Edits to a minibinder against a Solanaceae S-protein homolog

Target, an S-protein homolog from Solanaceae: MKTVFSILLVLSCLFLQQRNAISKTHVHVVDGLASNNPPLKLHCASGDNELGWHYPKPGDDFNFSFTPSEVVTTIFFCHFWWGAKDSAFEVYNTDGNCGKDNSQICYWLVKEDGFYFAHDHESPPASAYVKKSGW

Starting binder, 72 residues: QRYFRDDFGNLVSAEDLERKAREAERIARRRGPAAARFVRRLRRRLRRGDEKAAFLAETARHVYRQYERRNQ

Predicted starting complex, target first:
């Protein structure tokens, strides 16, 4: 009796955990620059969603969330301007950054020497970040 | 003819945007079929005069040119 109830309880928990695992994905873009002179400007969008223009200050966290499709590949990209520099890349792709890792939370950190990426951390420590590109 | 503003505020002709979107699609095919399909959809919208597609096409060109340079 107890063994059967324990097995059923575990199976129910696994089922609920599986349902919750296909919920929202969160993408964070953090201004890791030391100064707002020059200011950081960014514009993010997907094919169907305009996320707008943003002017974060050092320490600010621009973020968005969405429900990943089981059928259609999702791509979000951002364009960054900082003084005379600019850079643009996919911050999420089902088959690339964030998405290929099946991550529910991903962080981009903008630094003076480029762009750093961490996944599966709510507040990533410095050691979790990997440099993806320069400016 | 028809003109759009790019991400820097410069006037860009529809012909120039279509040429840049063709380049973006060529590079996007090397990125993968999802990227190629996304850019093809943008090109169809551009031909219909969709101004949102103009902004997205310029951004996509920057994204996929940077992808190409990093994967040479």
């Amino acid at each position: 009796m107890k063994t059967v109830f324990s097995i059923l309880l575990v199976l129910s928990c696994l089922f609920l955990q599986q349902r919750n695992a296909i919920s929202k994905t969160h993408v964070h873009v953090v201004d890791g620059l030391a100064s707002n002179n020059p200011p950081l400007k960014l514009h993010c969008a997907s094919g169907d969603n305009e996320l707008g223009w943003h002017y974060p200050k050092p320490g600010d966290d621009f973020n968005f969330s969405f429900t990943p499709s089981e059928v259609v590949t999702t791509i979000f990209f951002c364009h960054f301007w900082w003084g005379a520099k600019d850079s643009a890349f996919e911050v999420y792709n089902t088959d690339g950054n964030c998405g290929k890792d099946n991550s529910q939370i991903c962080y981009w950190l903008v630094k003076e020497d480029g762009f750093y990426f961490a996944h599966d951390h709510e507040s990533p420590p410095a050691s979790a970040y990997v440099k993806k590109s320069g400016w | 003819q028809r003109y759009f503003r790019d991400d820097f505020g410069n006037l860009v002709s529809a012909e120039d945007l279509e040429r840049k979107a063709r380049e973006a699609e060529r590079i996007a095919r090397r990125r993968g079929p999802a990227a190629a399909r996304f850019v093809r959809r943008l090109r169809r919208r551009l031909r219909r005069g969709d101004e949102k597609a103009a902004f997205l096409a310029e951004t996509a060109r920057h994204v996929y040119r940077q992808y190409e340079r990093r994967n040479q």

The site lay on the target's strands and adjoining loops. It combined aromatic and aliphatic residues (Trp53, Ile75, Phe77, Trp81, Phe89) with polar ones (Lys41, His43, His79, Asp86, Ser87, Glu90). Every structure and effect reported here was computed by a predictive model, not measured. Each mutant was made from the best binder so far, the incumbent, and compared with it. The starting binder had no reliable placement on the target.

Mutant 1. F8I changed a binder loop, R45K helix 2 and V63P helix 3, none at a position with established contacts. The predicted effect was negative, and the edits were dropped. The pose remained uncertain. Proline may have disrupted helix 3, but its effect was not isolated.

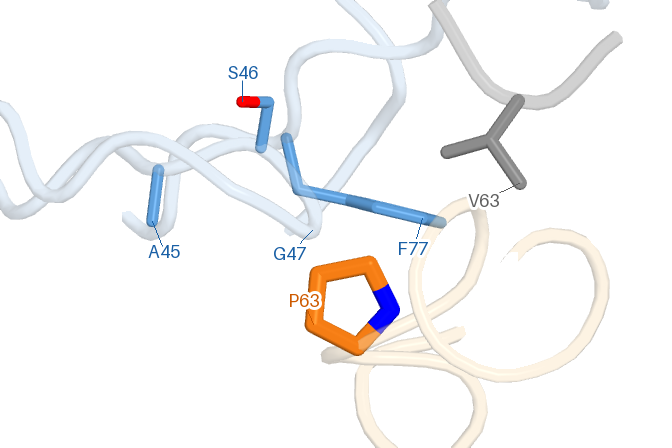
V63P near target Ala45, Ser46, Gly47 and Phe77, with the old binder laid onto the new pose (old side chain gray, new orange, target residues blue). Dashes in these pictures mark polar contacts in a single prediction; only those that persist from model to model count as bonds in the text.

Mutant 2. Q1M and F8Q altered loop residues, and R22E reversed a charge in helix 1, again with no known contacts. The prediction was essentially unchanged, and the starting binder stayed. The mutant also lacked a dependable pose, so it revealed little about these positions.

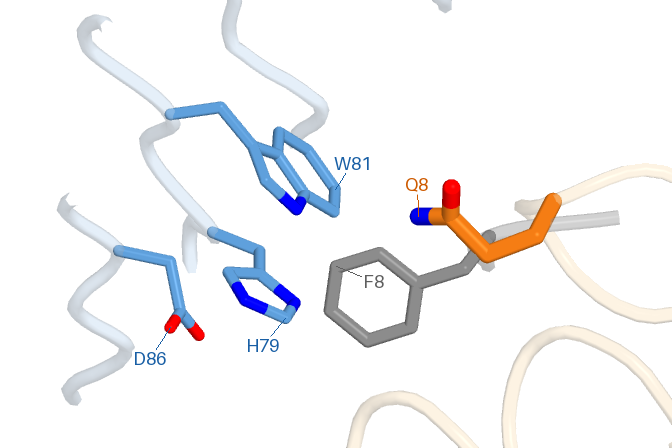
F8Q beside target His79, Trp81 and Asp86.

Mutant 3. R61A removed a long, positively charged side chain from helix 3 of the still unplaced binder. This gave a large predicted gain and a new incumbent. The binder now settled with helix 3 against the target, although Ala61 itself made no consistent contact. The benefit was probably indirect, perhaps because alanine favors a helix or because the arginine had interfered with this arrangement.

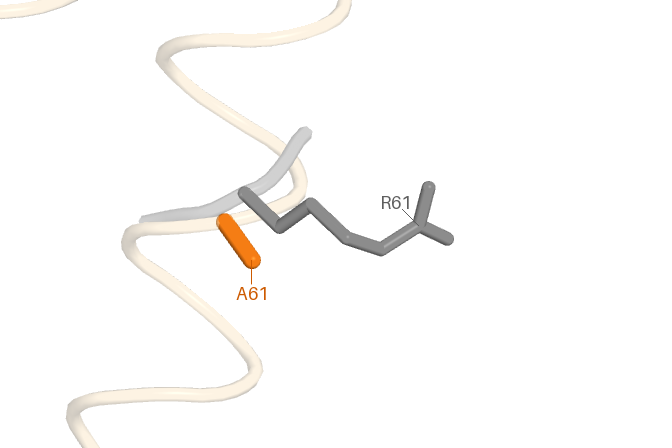
R61A, with no target residue close enough to be drawn.

Mutant 4. L56I, A60G and Q66R all fell in helix 3. Binder Leu56 had lain against target Ser46, Gly47 and Phe77, and binder Ala60 against Phe77. Binder Gln66 had touched target Ser87 and hydrogen-bonded to Asp86 and the Ala88 backbone. The set was expected to hurt badly and was discarded. No reliable pose remained. A branched isoleucine and a flexible glycine could each weaken the helix, and arginine might not reproduce the glutamine's bonds.

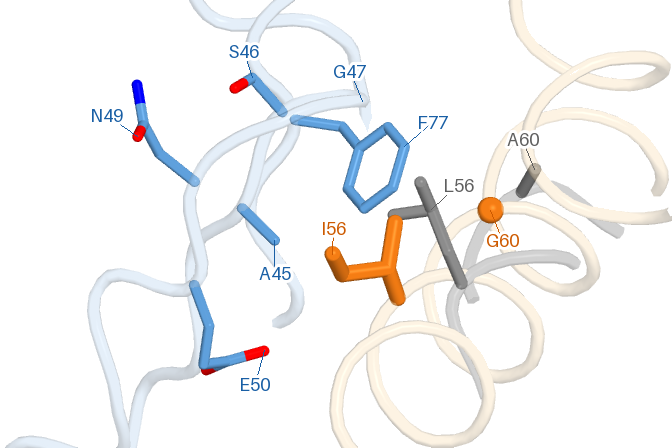
L56I and A60G near target Ser46, Gly47, Glu50 and Phe77.

Mutant 5. F38M in helix 2 accompanied A60L and R65E in helix 3. Binder Phe38 had rested on target Gly47, Ile75 and Phe77, binder Ala60 had touched Phe77, and binder Arg65 had no regular partner. The predicted effect was positive, and all three edits were carried forward. Met38 kept the contacts with Gly47 and Ile75, Leu60 met Phe77, and Glu65 stayed free. The larger leucine may have covered the target's ring better, though no edit could be credited alone.

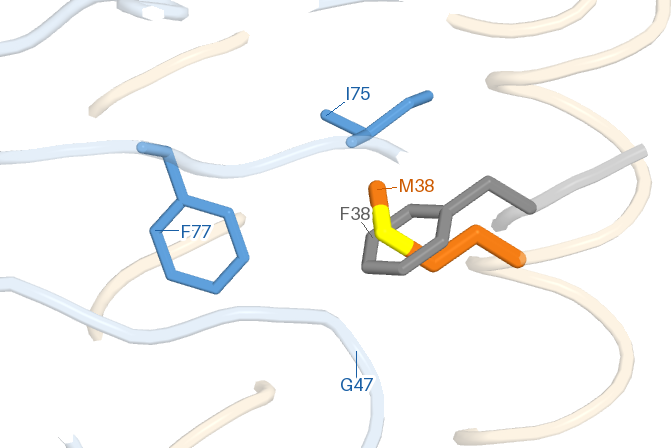
F38M beside target Gly47, Ile75 and Phe77.

Mutant 6. T59A shortened a helix 3 residue that touched target Phe77. A predicted gain followed, making this mutant the incumbent. Ala59 still touched Phe77, while binder Asp7 rearranged its contacts around target His43 and Trp53, and the binder's Arg31 backbone hydrogen-bonded to target Asn93. Alanine probably suited both the helix and the aromatic surface better than the branched, polar threonine.

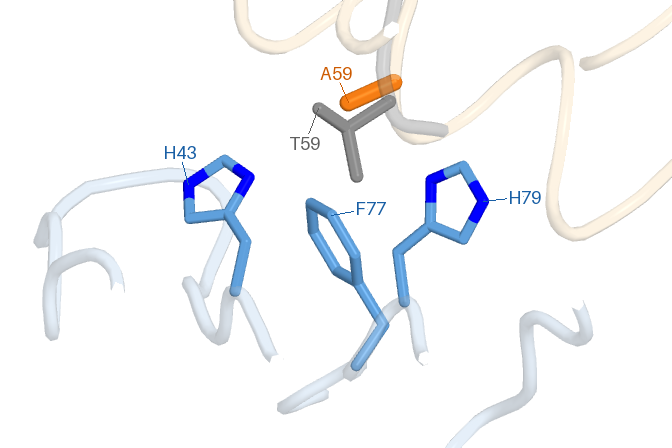
T59A beside target His43, Phe77 and His79.

Mutant 7. K20E reversed the charge of a helix 1 residue that had no lasting target contact. The result was a predicted loss, and Lys20 was kept. Glu20 was equally detached, but the hydrogen bonds to target Trp53 and Asn93 disappeared. The contacts did not show how this edit caused those changes.

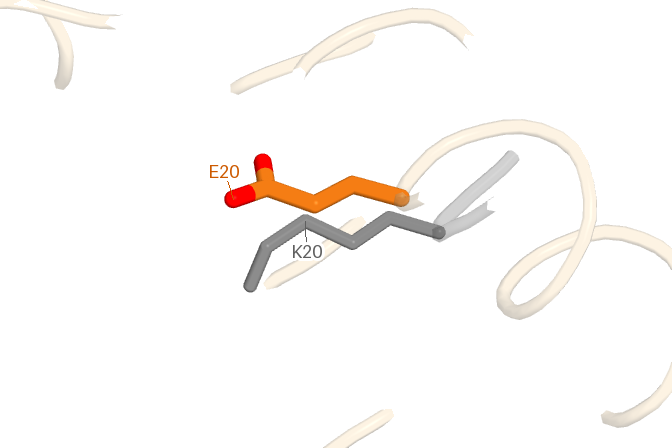
K20E, with no target residue within drawing range.

Mutant 8. Y67R replaced an aromatic residue in helix 3 that had no consistent partner on the target. The predicted effect was strongly negative, and the incumbent stood. The mutant could not be placed reliably. No direct contact explained this; the ring may have supported the binder's own fold, or the added charge may have been unfavorable.

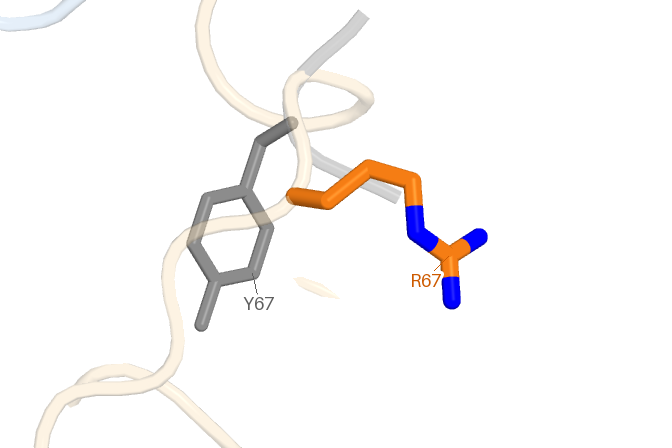
Y67R, with the mutant laid onto the earlier design's pose and no target residue near enough to draw.

Mutant 9. A34R enlarged a helix 2 residue that had nestled against target Thr73 and Ile75, with its backbone hydrogen-bonded to Asp95. The edit was expected to hurt and was not retained. Arg34 formed a salt bridge with Asp95 and touched Thr73 and Thr94, but the Ile75 contact and the backbone bond were gone. The new charge pair apparently did not compensate for the close fit of a small residue.

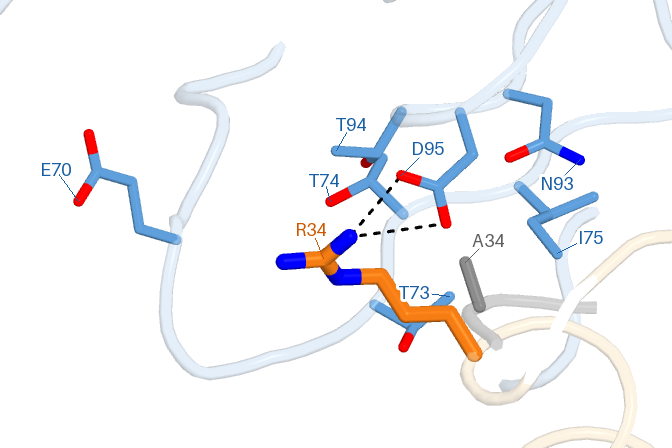
A34R among target Thr73, Ile75, Thr94 and Asp95.

Mutant 10. F55M removed a helix 3 ring that had leaned on target His43 and Trp53. The predicted effect was neutral, so Phe55 stayed. Met55 held no persistent contact, and binder Asp7 moved its hydrogen bond from target Trp53 to His79. The ring's contacts therefore seemed dispensable in this background.

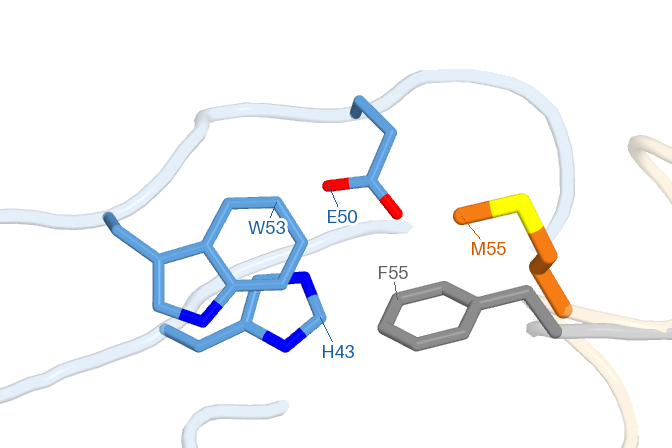
F55M near target His43, Glu50 and Trp53.

Mutant 11. K52A, F55Y and H62I were made together in helix 3. Binder Lys52 had no regular contact, and binder Phe55 touched target His43 and Trp53. Binder His62 lay on target His79 and hydrogen-bonded to Asp86. The combination was expected to help and became the incumbent. Ala52 remained free, Tyr55 touched Trp53, and Ile62 spanned His79, Ser87 and Ala88 without the hydrogen bond. Elsewhere, binder Asp7 formed a salt bridge with target Lys41, and binder Met38 reached target Phe77. Broader nonpolar packing at position 62 was a plausible cause, but was not tested separately.

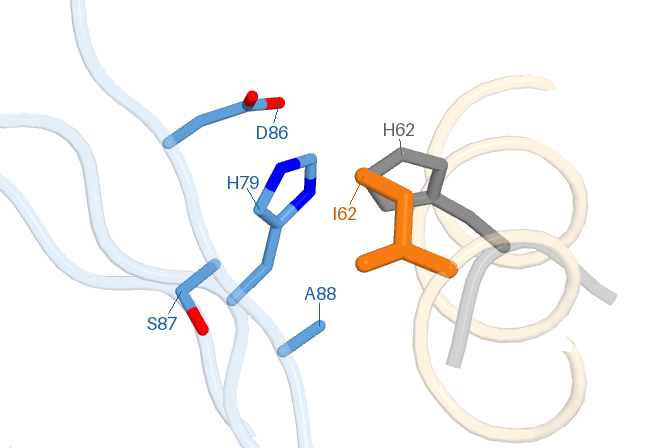
H62I beside target His79, Asp86, Ser87 and Ala88.

Mutant 12. Y64F deleted the hydroxyl through which this helix 3 residue hydrogen-bonded to target Glu90. The predicted loss was large, and the tyrosine was retained. The mutant had no dependable pose. Because phenylalanine preserved the ring, the bond to the carboxylate was probably an important anchor.

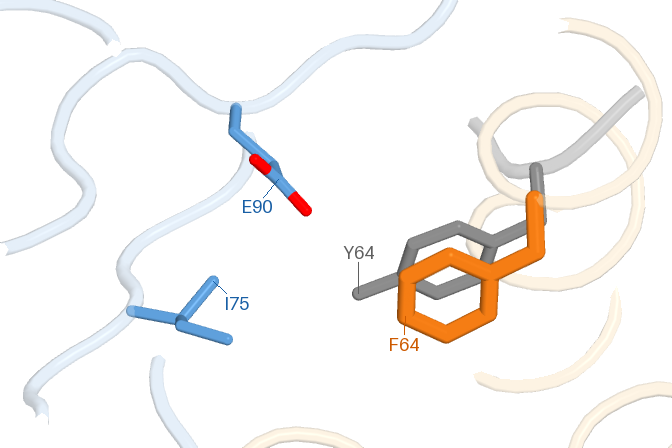
Y64F near target Ile75 and Glu90.

Mutant 13. Y67W put a larger ring at a helix 3 position that still had no stable target contact. The prediction hardly moved, and the incumbent stayed. Trp67 also made no consistent contact. Together with mutant 8, this suggested that the position accepted an uncharged aromatic more readily than arginine.

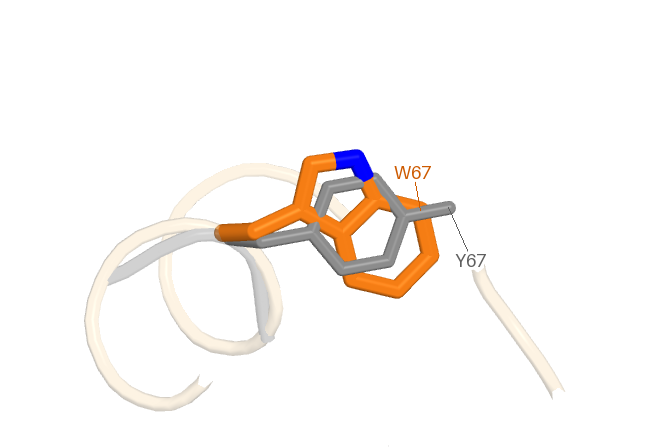
Y67W, with no target residue close enough to appear.

Mutant 14. M38A truncated the helix 2 side chain that covered target Gly47, Ile75 and Phe77. This was expected to hurt severely, and the edit was rejected. The binder lost its defined placement. A methyl group was probably too short to fill a space that phenylalanine and methionine had both occupied.

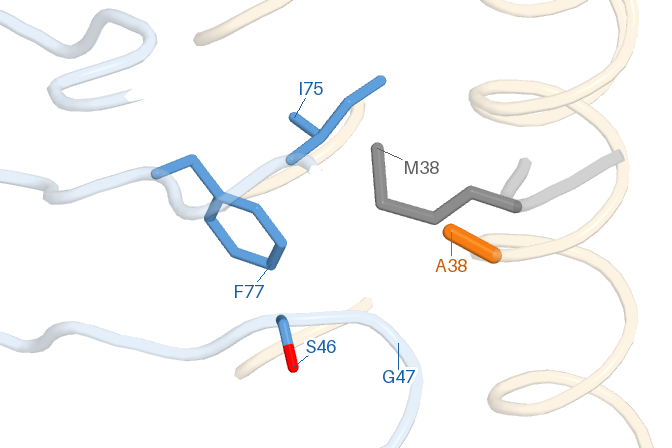
M38A beside target Ser46, Gly47, Ile75 and Phe77.

Mutant 15. F8L in the loop was combined with Y64F and Q66M in helix 3. Binder Phe8 had rested on target Trp81, Ala84 and Asp86. Binder Tyr64 had hydrogen-bonded to target Glu90, and binder Gln66 to target Ser87 and the Ala88 backbone. A large predicted loss resulted, and none of the edits was kept. The pose became uncertain. Y64F alone had done the same, so the cost of the other two edits remained unknown.

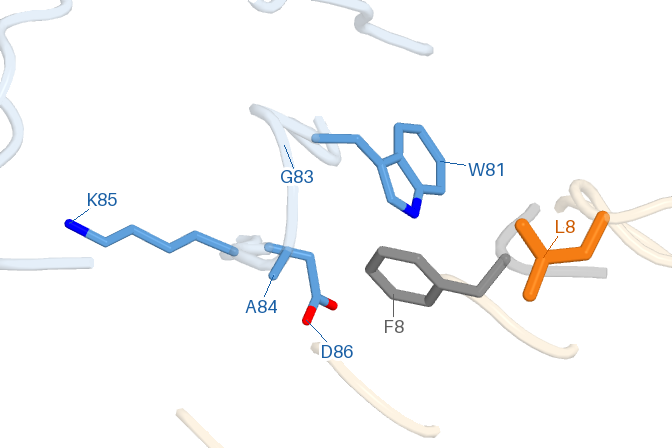
F8L near target Trp81, Gly83, Ala84 and Asp86.

Mutant 16. M38S substituted a small polar residue for the methionine lying on target Gly47, Ile75 and Phe77. The predicted effect was sharply negative, and Met38 stayed. As with alanine, no reliable pose emerged, consistent with a need for nonpolar bulk here.

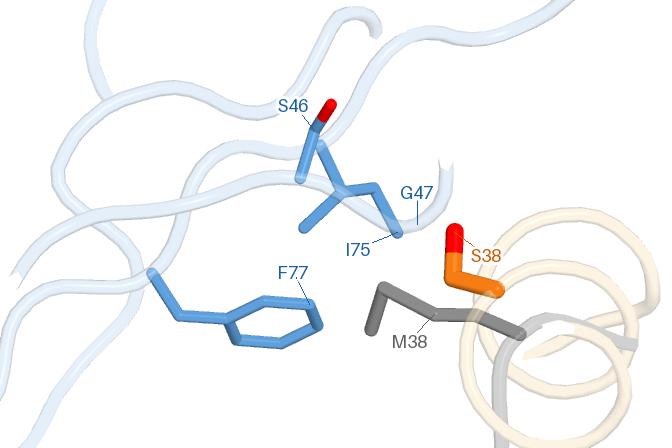
M38S beside target Ser46, Gly47, Ile75 and Phe77.

The best design overall was mutant 11: QRYFRDDFGNLVSAEDLERKAREAERIARRRGPAAARMVRRLRRRLRRGDEAAAYLAEALAIVYEQYERRNQ

It carried F38M, K52A, F55Y, T59A, A60L, R61A, H62I and R65E. Its modelled interface was confident and represented a large predicted gain over the start.

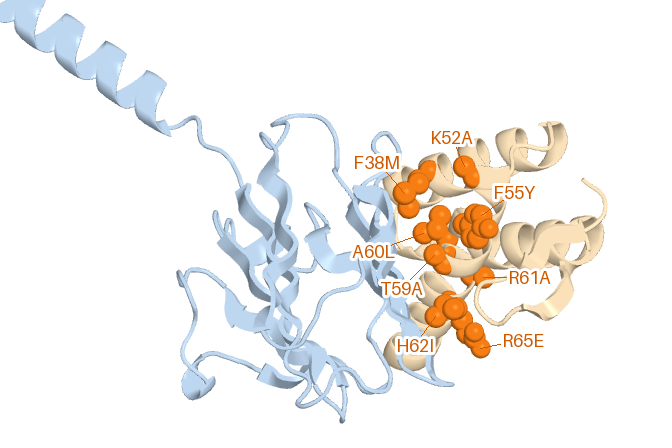
The whole final complex, with the target pale blue, the binder pale orange and side chains that differ from the start as orange spheres.

The predictions favored a nonpolar core around target Phe77, formed by binder Met38, Leu56, Ala59 and Leu60. Position 38 needed a large hydrophobic side chain, whereas alanine was preferred to threonine at 59 and to arginine at 34. Binder Ile62 and Val63 extended the packing to target Ala88, and binder Tyr55 and Phe8 met target Trp53 and Trp81, although none of these was shown to be essential.

Among polar contacts, the predictions most clearly favored a tyrosine at binder position 64, donating a hydrogen bond to target Glu90. Binder Arg31 also paired with Glu90, binder Asp7 with target Lys41, and binder Gln66 with target Ser87 and the Ala88 backbone, but these were not tested individually. Away from direct contact, the predictions favored alanine at 61, lysine at 20 and an aromatic at 67. The changes to avoid were a small residue at 38, loss of the hydroxyl at 64, glutamate at 20, and arginine at 34, 61 or 67.